# Substitutions in an antibody against a Hyphomicrobiales surface antigen

The starting design is an antibody Fv that sits across the strands and neighbouring helical residues of its target, a surface antigen domain-containing protein from Hyphomicrobiales.

Target: MEEMVDRSIVTNSIAPAKPATPAEAPDQTSDRNMVRNAVSAADLHAAAEQPTAWANTDTGATGVITAIKEVRAGDVICRQFQTSRQRFDGVALYNGEACTKGQGEWTLTRFNEGS

Starting design: VH: QVQLQQSGADLVRPGASVKLSCTASGFTFDFNQDHWVKQRPEQGLEWIGRINEDLLIPKYAPKFQDKATLTADTSSNTAYLQLSSLTSEDTAVYYCGRNINFESWGQGTTLTVSS VL: DIVMTQSQKLMSTSVGDRVSITCKASQILAFLLAWYQQKPGQSPKPLIYLAALRYTGVPDRFTGSGSGTDFTLTINNVQSDDLADYFCLQSMSVPRTFGAGTKLELK

The two are predicted to dock like this:
Amino acid sequence: MEEMVDRSIVTNSIAPAKPATPAEAPDQTSDRNMVRNAVSAADLHAAAEQPTAWANTDTGATGVITAIKEVRAGDVICRQFQTSRQRFDGVALYNGEACTKGQGEWTLTRFNEGS
Amino acid sequence: QVQLQQSGADLVRPGASVKLSCTASGFTFDFNQDHWVKQRPEQGLEWIGRINEDLLIPKYAPKFQDKATLTADTSSNTAYLQLSSLTSEDTAVYYCGRNINFESWGQGTTLTVSS
Amino acid sequence: DIVMTQSQKLMSTSVGDRVSITCKASQILAFLLAWYQQKPGQSPKPLIYLAALRYTGVPDRFTGSGSGTDFTLTINNVQSDDLADYFCLQSMSVPRTFGAGTKLELK
């Protein structure tokens, strides 16, 4: 249901780049959504026992959530996590955070590659 | 950054029990998983198990389920490995490690079981 | 249990050489493979995680490669300080399991 935008393409501003970086690759945006969904759905007891796999069939990326921890800040519940992300060009480790105020709606507040 | 300090060497008799400790200090912005490893020259390195300090849920290698008990005290950032019904096969160096990728290793505790 | 096999127990080398240490898993690991260095009387030192990523402070001459079941640690331009035991660790399945190790020594 994407007809709210007219059929002609807005030609000079496909997407705003995040800070001076080339536009975020569509695959990374799709993979972030997949990771958010996997993190929000995780069973913390099961995740404490072994890594939890995810796969994005739209992009071909896969990964394993290797660590997850739930913290509470007032009414906000956040899950801090670490996941690998494997693509055709290699593997990287990502650190991130997803938060909710309840009712099942989670927002990915951080998703950074590295250390 | 995270430093792991283990309890000192111990000499014990067969049939006894021993409790080894591992205390974390420094910046501990991590996932609070404490892992334990046994090292003997002829058998190499063997993973004993881990415990999540937040959930206090231990997981053991099957070989160690009846030998080892993992506990933790989150207020002091200390994890414990208790070994029961000691035999000469328990003579080894025991290491603690932090998180799944073992970013930090303790200095090791030498346990000698001698009649 | 996933069996980790390091087929060479001992490797002799010379300073300046390039050496490759192999580790084979009995099951696919999804890149959850790490390499460690250990010298006598010391704790293991982390080198590589996720098969190919170096820990902070590890020299560039250490490289990890491989996927699936076959993994390699390559040491370029071997230094005398690199003479140690090297072992792999899989973290895909409980129990986590180590390779038996490969000792690197001078010719």

Numbering is sequential along each chain, and residues without a chain label belong to the target. Heavy-chain Phe31 rests on Ala67 through Lys69 and Gln80 through Gln82, while the light chain covers a largely nonpolar surface including Val64, Val91 and Leu93.

All structures and outcomes here are predicted, not measured. Each trial modifies the template, the best design so far, which stays unchanged unless noted.

## Trial 1: light-chain leucine 32 to isoleucine, tyrosine 49 to valine, valine 94 to asparagine

The leucine touches Pro51 and Val64, the tyrosine meets Leu93, and the valine grazes Glu49. What does replacing them do?

Prediction: The set strongly destabilizes the complex. No reliable pose emerges, though lost nonpolar packing is a plausible cause.

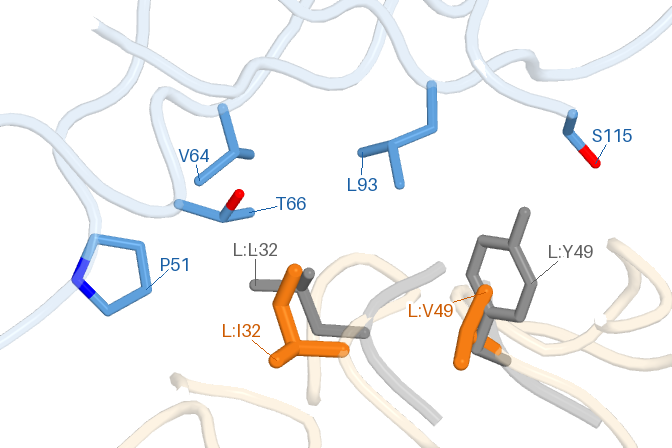
Light-chain leucine 32 to isoleucine and tyrosine 49 to valine near Pro51, Val64 and Leu93, with old side chains gray, new ones orange and target residues blue. In every panel, a dashed line is a polar contact in that particular model; a bond that most other predictions lack is treated as absent in the text.

## Trial 2: heavy-chain phenylalanine 31 to lysine, leucine 55 to methionine; light-chain serine 91 to threonine

The phenylalanine spans two strands, the leucine skims Leu44 and Ala48, and the serine brushes Pro51. How does the complex respond?

Prediction: It is greatly destabilized, and its arrangement becomes uncertain. Swapping a packed ring for a charge may be responsible, but that substitution is not isolated.

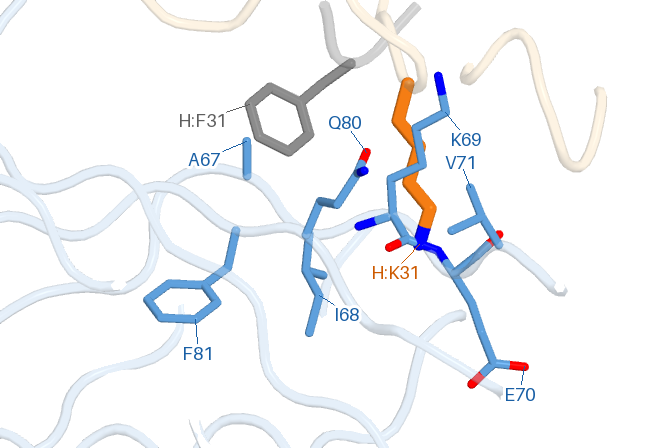
Heavy-chain phenylalanine 31 to lysine, overlaid on the template's pose near Ala67, Lys69 and Phe81.

## Trial 3: heavy-chain asparagine 52 to arginine; light-chain alanine 30 to arginine, leucine 50 to phenylalanine

The asparagine just reaches Ala48, the alanine grazes Val64, and the leucine covers Ser84, Val91 and Leu93. What do larger side chains bring?

Prediction: Stability is essentially unchanged. The heavy-chain arginine hydrogen-bonds to Ile68's backbone, the light-chain arginine reaches Ala53, and the phenylalanine adds Thr66. Heavy-chain contacts lost at His45 and Pro51 may offset these gains.

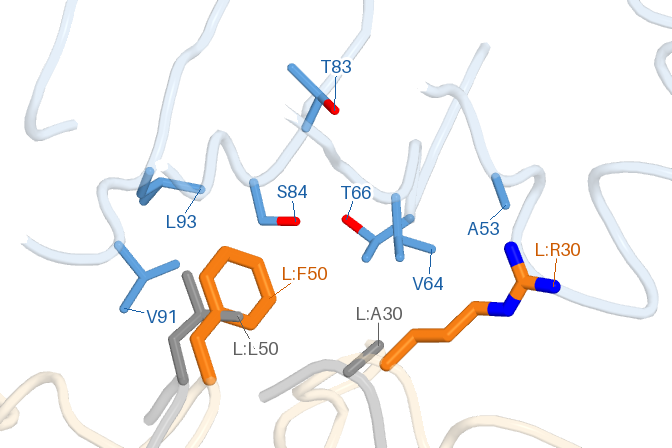
Light-chain leucine 50 to phenylalanine and alanine 30 to arginine, with Ala53, Val64, Thr66 and Leu93.

## Trial 4: heavy-chain asparagine 101 to tyrosine

This asparagine has no lasting target contact. Does a ring here matter?

Prediction: Tyrosine stabilizes the complex and joins the template. It lies against Thr66 and Leu93 and hydrogen-bonds to Thr66, probably filling a gap with chemistry suited to both neighbours.

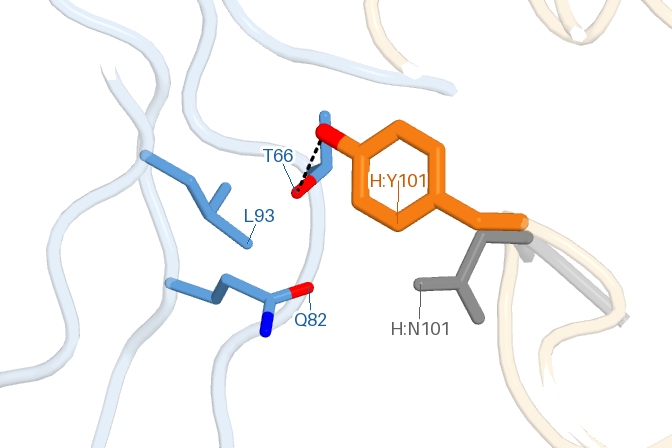
Heavy-chain asparagine 101 to tyrosine beside Thr66, Gln82 and Leu93.

## Trial 5: heavy-chain asparagine 52 to phenylalanine; light-chain phenylalanine 31 to histidine

The asparagine now lacks a steady partner, while the light-chain ring touches Gln86 and Val91. Which way does stability move?

Prediction: The pair destabilizes the complex. Histidine hydrogen-bonds to Ser84 and Gln86, and the new phenylalanine meets Ala48, but heavy-chain packing lost at His45, Thr66 and Gln80 may outweigh this.

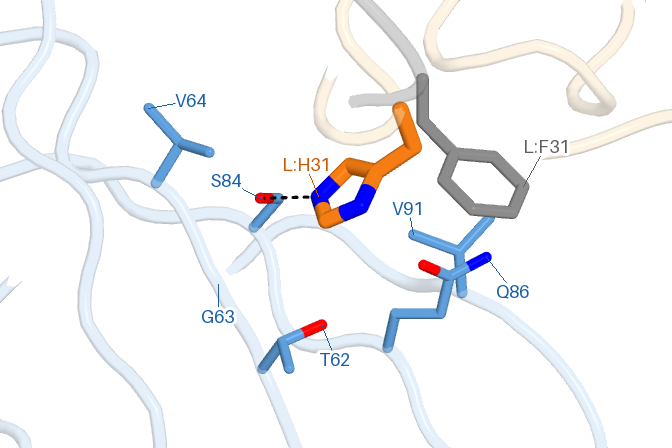
Light-chain phenylalanine 31 to histidine near Ser84, Gln86 and Val91.

## Trial 6: heavy-chain isoleucine 100 to histidine; light-chain phenylalanine 31 to histidine, valine 94 to serine

The isoleucine contacts Thr66, the phenylalanine meets Gln86 and Val91, and the valine skims Glu49. How does this combination fare?

Prediction: It stabilizes the complex, and all three substitutions carry forward. Heavy-chain His100 keeps Thr66, light-chain Ser94 has no steady partner, and light-chain His31 again bonds to Ser84 and Gln86. Those bonds may help, and heavy-chain Phe52 may explain the previous result, but neither effect is isolated.

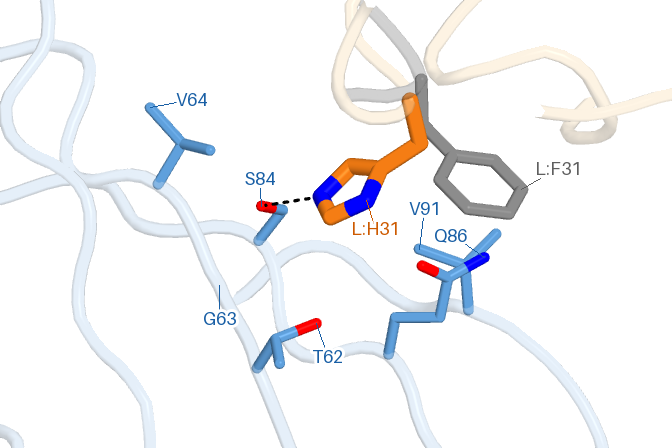
Light-chain phenylalanine 31 to histidine among Gly63, Ser84 and Gln86.

## Trial 7: light-chain leucine 32 to glutamate

This leucine lies against Pro51, Val64 and Thr66. What does a charge do here?

Prediction: Glutamate destabilizes the complex. It retains only Val64, and light-chain His31 loses Ser84. A carboxylate probably sheds water at too high a cost on this mostly nonpolar patch.

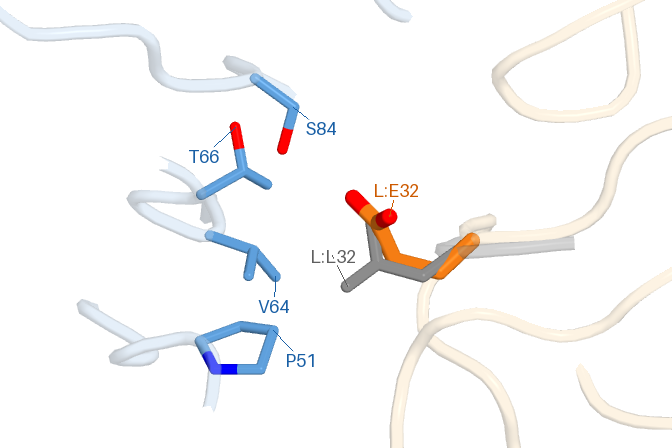
Light-chain leucine 32 to glutamate, with Pro51, Val64 and Thr66.

## Trial 8: heavy-chain phenylalanine 29 to tyrosine, aspartate 30 to glutamate, arginine 50 to valine

The phenylalanine touches Gln80, the aspartate makes a backbone hydrogen bond with Lys69, and the arginine bonds to Ala48's backbone. What follows?

Prediction: The complex is destabilized. Glutamate adds a salt bridge to Arg110, but tyrosine and valine hold no steady contacts, which likely costs more.

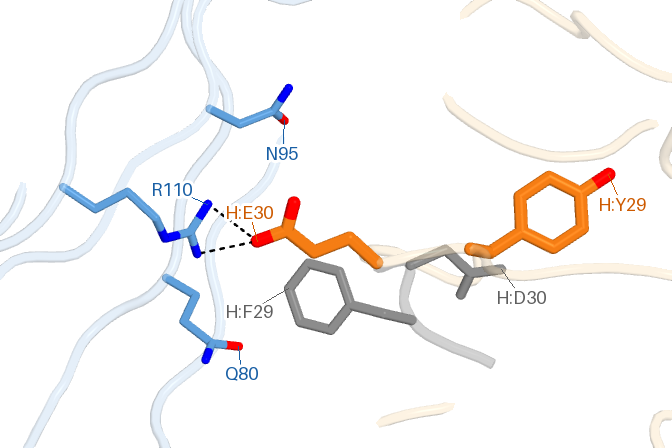
Heavy-chain aspartate 30 to glutamate and phenylalanine 29 to tyrosine near Gln80, Asn95 and Arg110.

## Trial 9: heavy-chain asparagine 52 to phenylalanine, tyrosine 101 to serine; light-chain alanine 30 to valine

The asparagine has no steady partner, the tyrosine covers Thr66, Gln82 and Leu93, and the alanine brushes Val64. What comes of redistributing bulk?

Prediction: Doing so sharply destabilizes the complex. Phenylalanine meets Ala48 and valine meets Val64, but serine keeps none of the tyrosine's contacts, the likeliest cause.

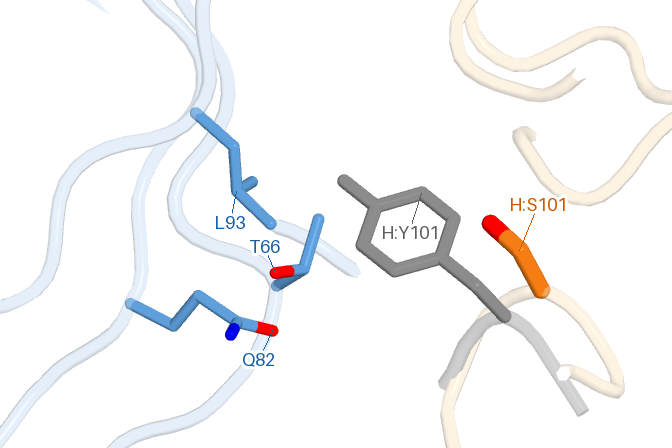
Heavy-chain tyrosine 101 to serine beside Thr66, Gln82 and Leu93.

## Trial 10: light-chain leucine 53 to phenylalanine

The leucine rests on Val91 and Ala92. How does another hydrophobic residue compare?

Prediction: Phenylalanine severely destabilizes the complex. There is no dependable pose to explain why, though the rigid ring may not fit.

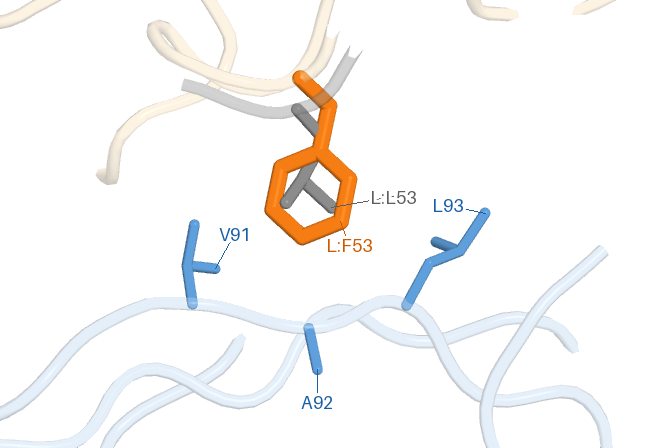
Light-chain leucine 53 to phenylalanine near Val91, Ala92 and Leu93.

## Trial 11: heavy-chain phenylalanine 31 to histidine

This ring contacts Ala67, Lys69 and Gln80 through Gln82. What about a smaller, polar one?

Prediction: A large destabilization follows. Histidine holds only Ala67 and Lys69, suggesting that bridging both strands takes a nonpolar side chain.

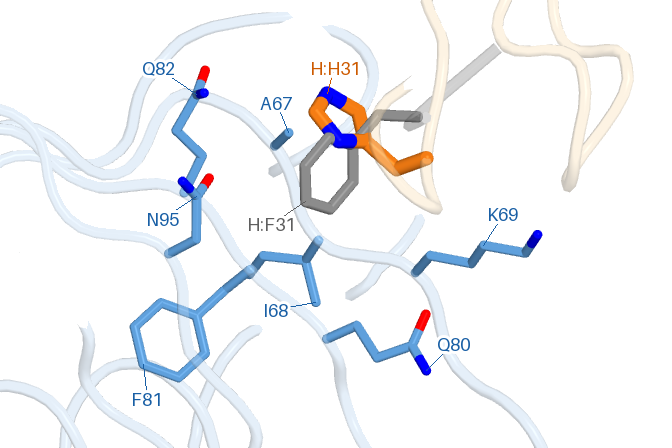
Heavy-chain phenylalanine 31 to histidine, with Ala67, Lys69 and Phe81.

## Trial 12: heavy-chain phenylalanine 31 to proline, arginine 50 to glutamate

The phenylalanine bridges those strands, and the arginine bonds to Ala48's backbone. What if both change?

Prediction: Together they destabilize the complex. Proline reaches both strands but misses Gln82, and glutamate only grazes Ala48. Either loss could contribute.

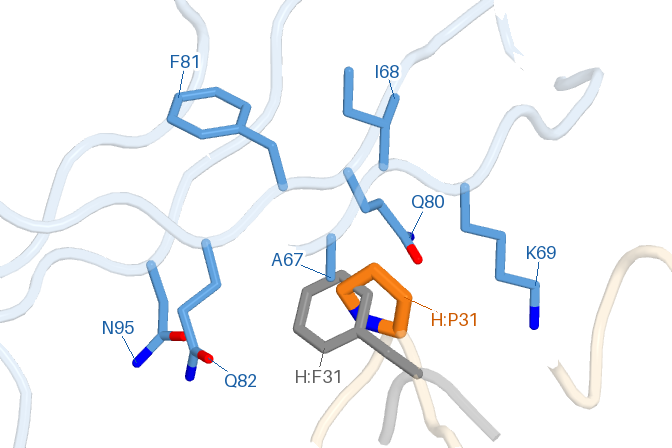
Heavy-chain phenylalanine 31 to proline near Ile68, Gln80 and Gln82.

## Trial 13: heavy-chain phenylalanine 31 to leucine; light-chain leucine 53 to phenylalanine

Suppose the strand-bridging ring and the leucine on Val91 and Ala92 trade identities. What happens?

Prediction: The exchange greatly destabilizes the complex, leaving no trustworthy pose. The light-chain substitution does this alone, so the heavy-chain leucine's effect is unknown.

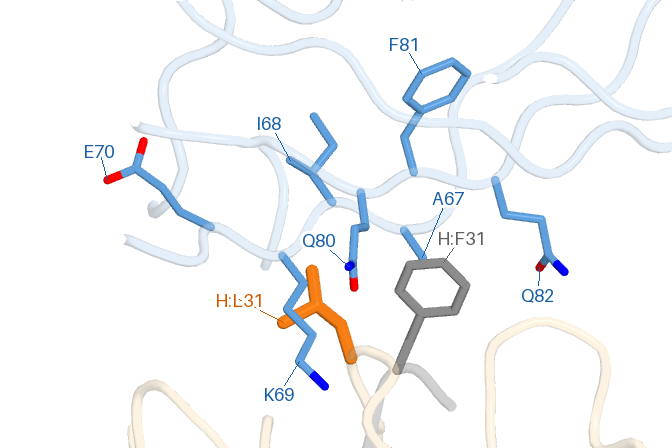
Heavy-chain phenylalanine 31 to leucine, overlaid on the template's pose beside Ala67, Lys69 and Phe81.

## Trial 14: heavy-chain phenylalanine 29 to arginine; light-chain leucine 32 to glycine

The phenylalanine meets Gln80, and the leucine covers Pro51, Val64 and Thr66. Where do these substitutions lead?

Prediction: The complex is heavily destabilized. Neither replacement keeps a steady contact, so lost packing at either site, or both, is probably responsible.

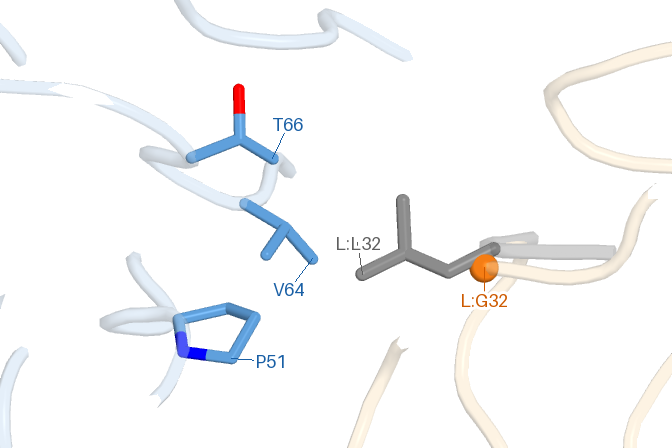
Light-chain leucine 32 to glycine near Pro51, Val64 and Thr66.

## Trial 15: heavy-chain isoleucine 57 to tyrosine; light-chain serine 93 to tyrosine

The isoleucine hardly reaches His45, and the serine has no lasting contact. What do two tyrosines do?

Prediction: They stabilize the complex, and both are kept. Heavy-chain Tyr57 lies along His45, Ala48 and Glu49 and hydrogen-bonds to Glu49. It seems the likelier contributor, since light-chain Tyr93 finds no steady partner.

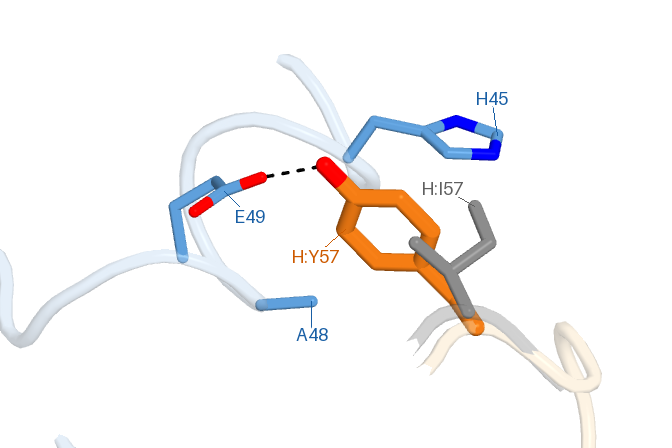
Heavy-chain isoleucine 57 to tyrosine beside His45, Ala48 and Glu49.

## What this target wants

The best design combines trials 4, 6 and 15 and is predicted to form a far more stable complex than the starting design.

Final design: VH: QVQLQQSGADLVRPGASVKLSCTASGFTFDFNQDHWVKQRPEQGLEWIGRINEDLLYPKYAPKFQDKATLTADTSSNTAYLQLSSLTSEDTAVYYCGRNHYFESWGQGTTLTVSS VL: DIVMTQSQKLMSTSVGDRVSITCKASQILAHLLAWYQQKPGQSPKPLIYLAALRYTGVPDRFTGSGSGTDFTLTINNVQSDDLADYFCLQSMYSPRTFGAGTKLELK

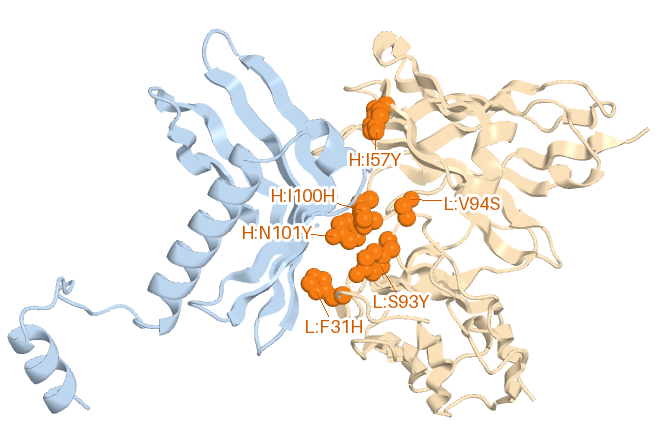
The final complex, with the target pale blue, the binder pale orange and substituted side chains as orange spheres.

On the strands, the predictions favor heavy-chain Phe31 as a nonpolar bridge, heavy-chain Tyr101 over Thr66 and Leu93, and leucines at light-chain positions 32 and 53. With less certainty, because they arrive alongside other substitutions, they favor hydrogen-bonding rings: light-chain His31 at Ser84 and Gln86, and heavy-chain Tyr57 at Glu49.

They disfavor polar replacements for heavy-chain Phe31, a negative charge at light-chain position 32, and phenylalanine at light-chain position 53. New polar bonds are not expected to help when established packing is given up with them.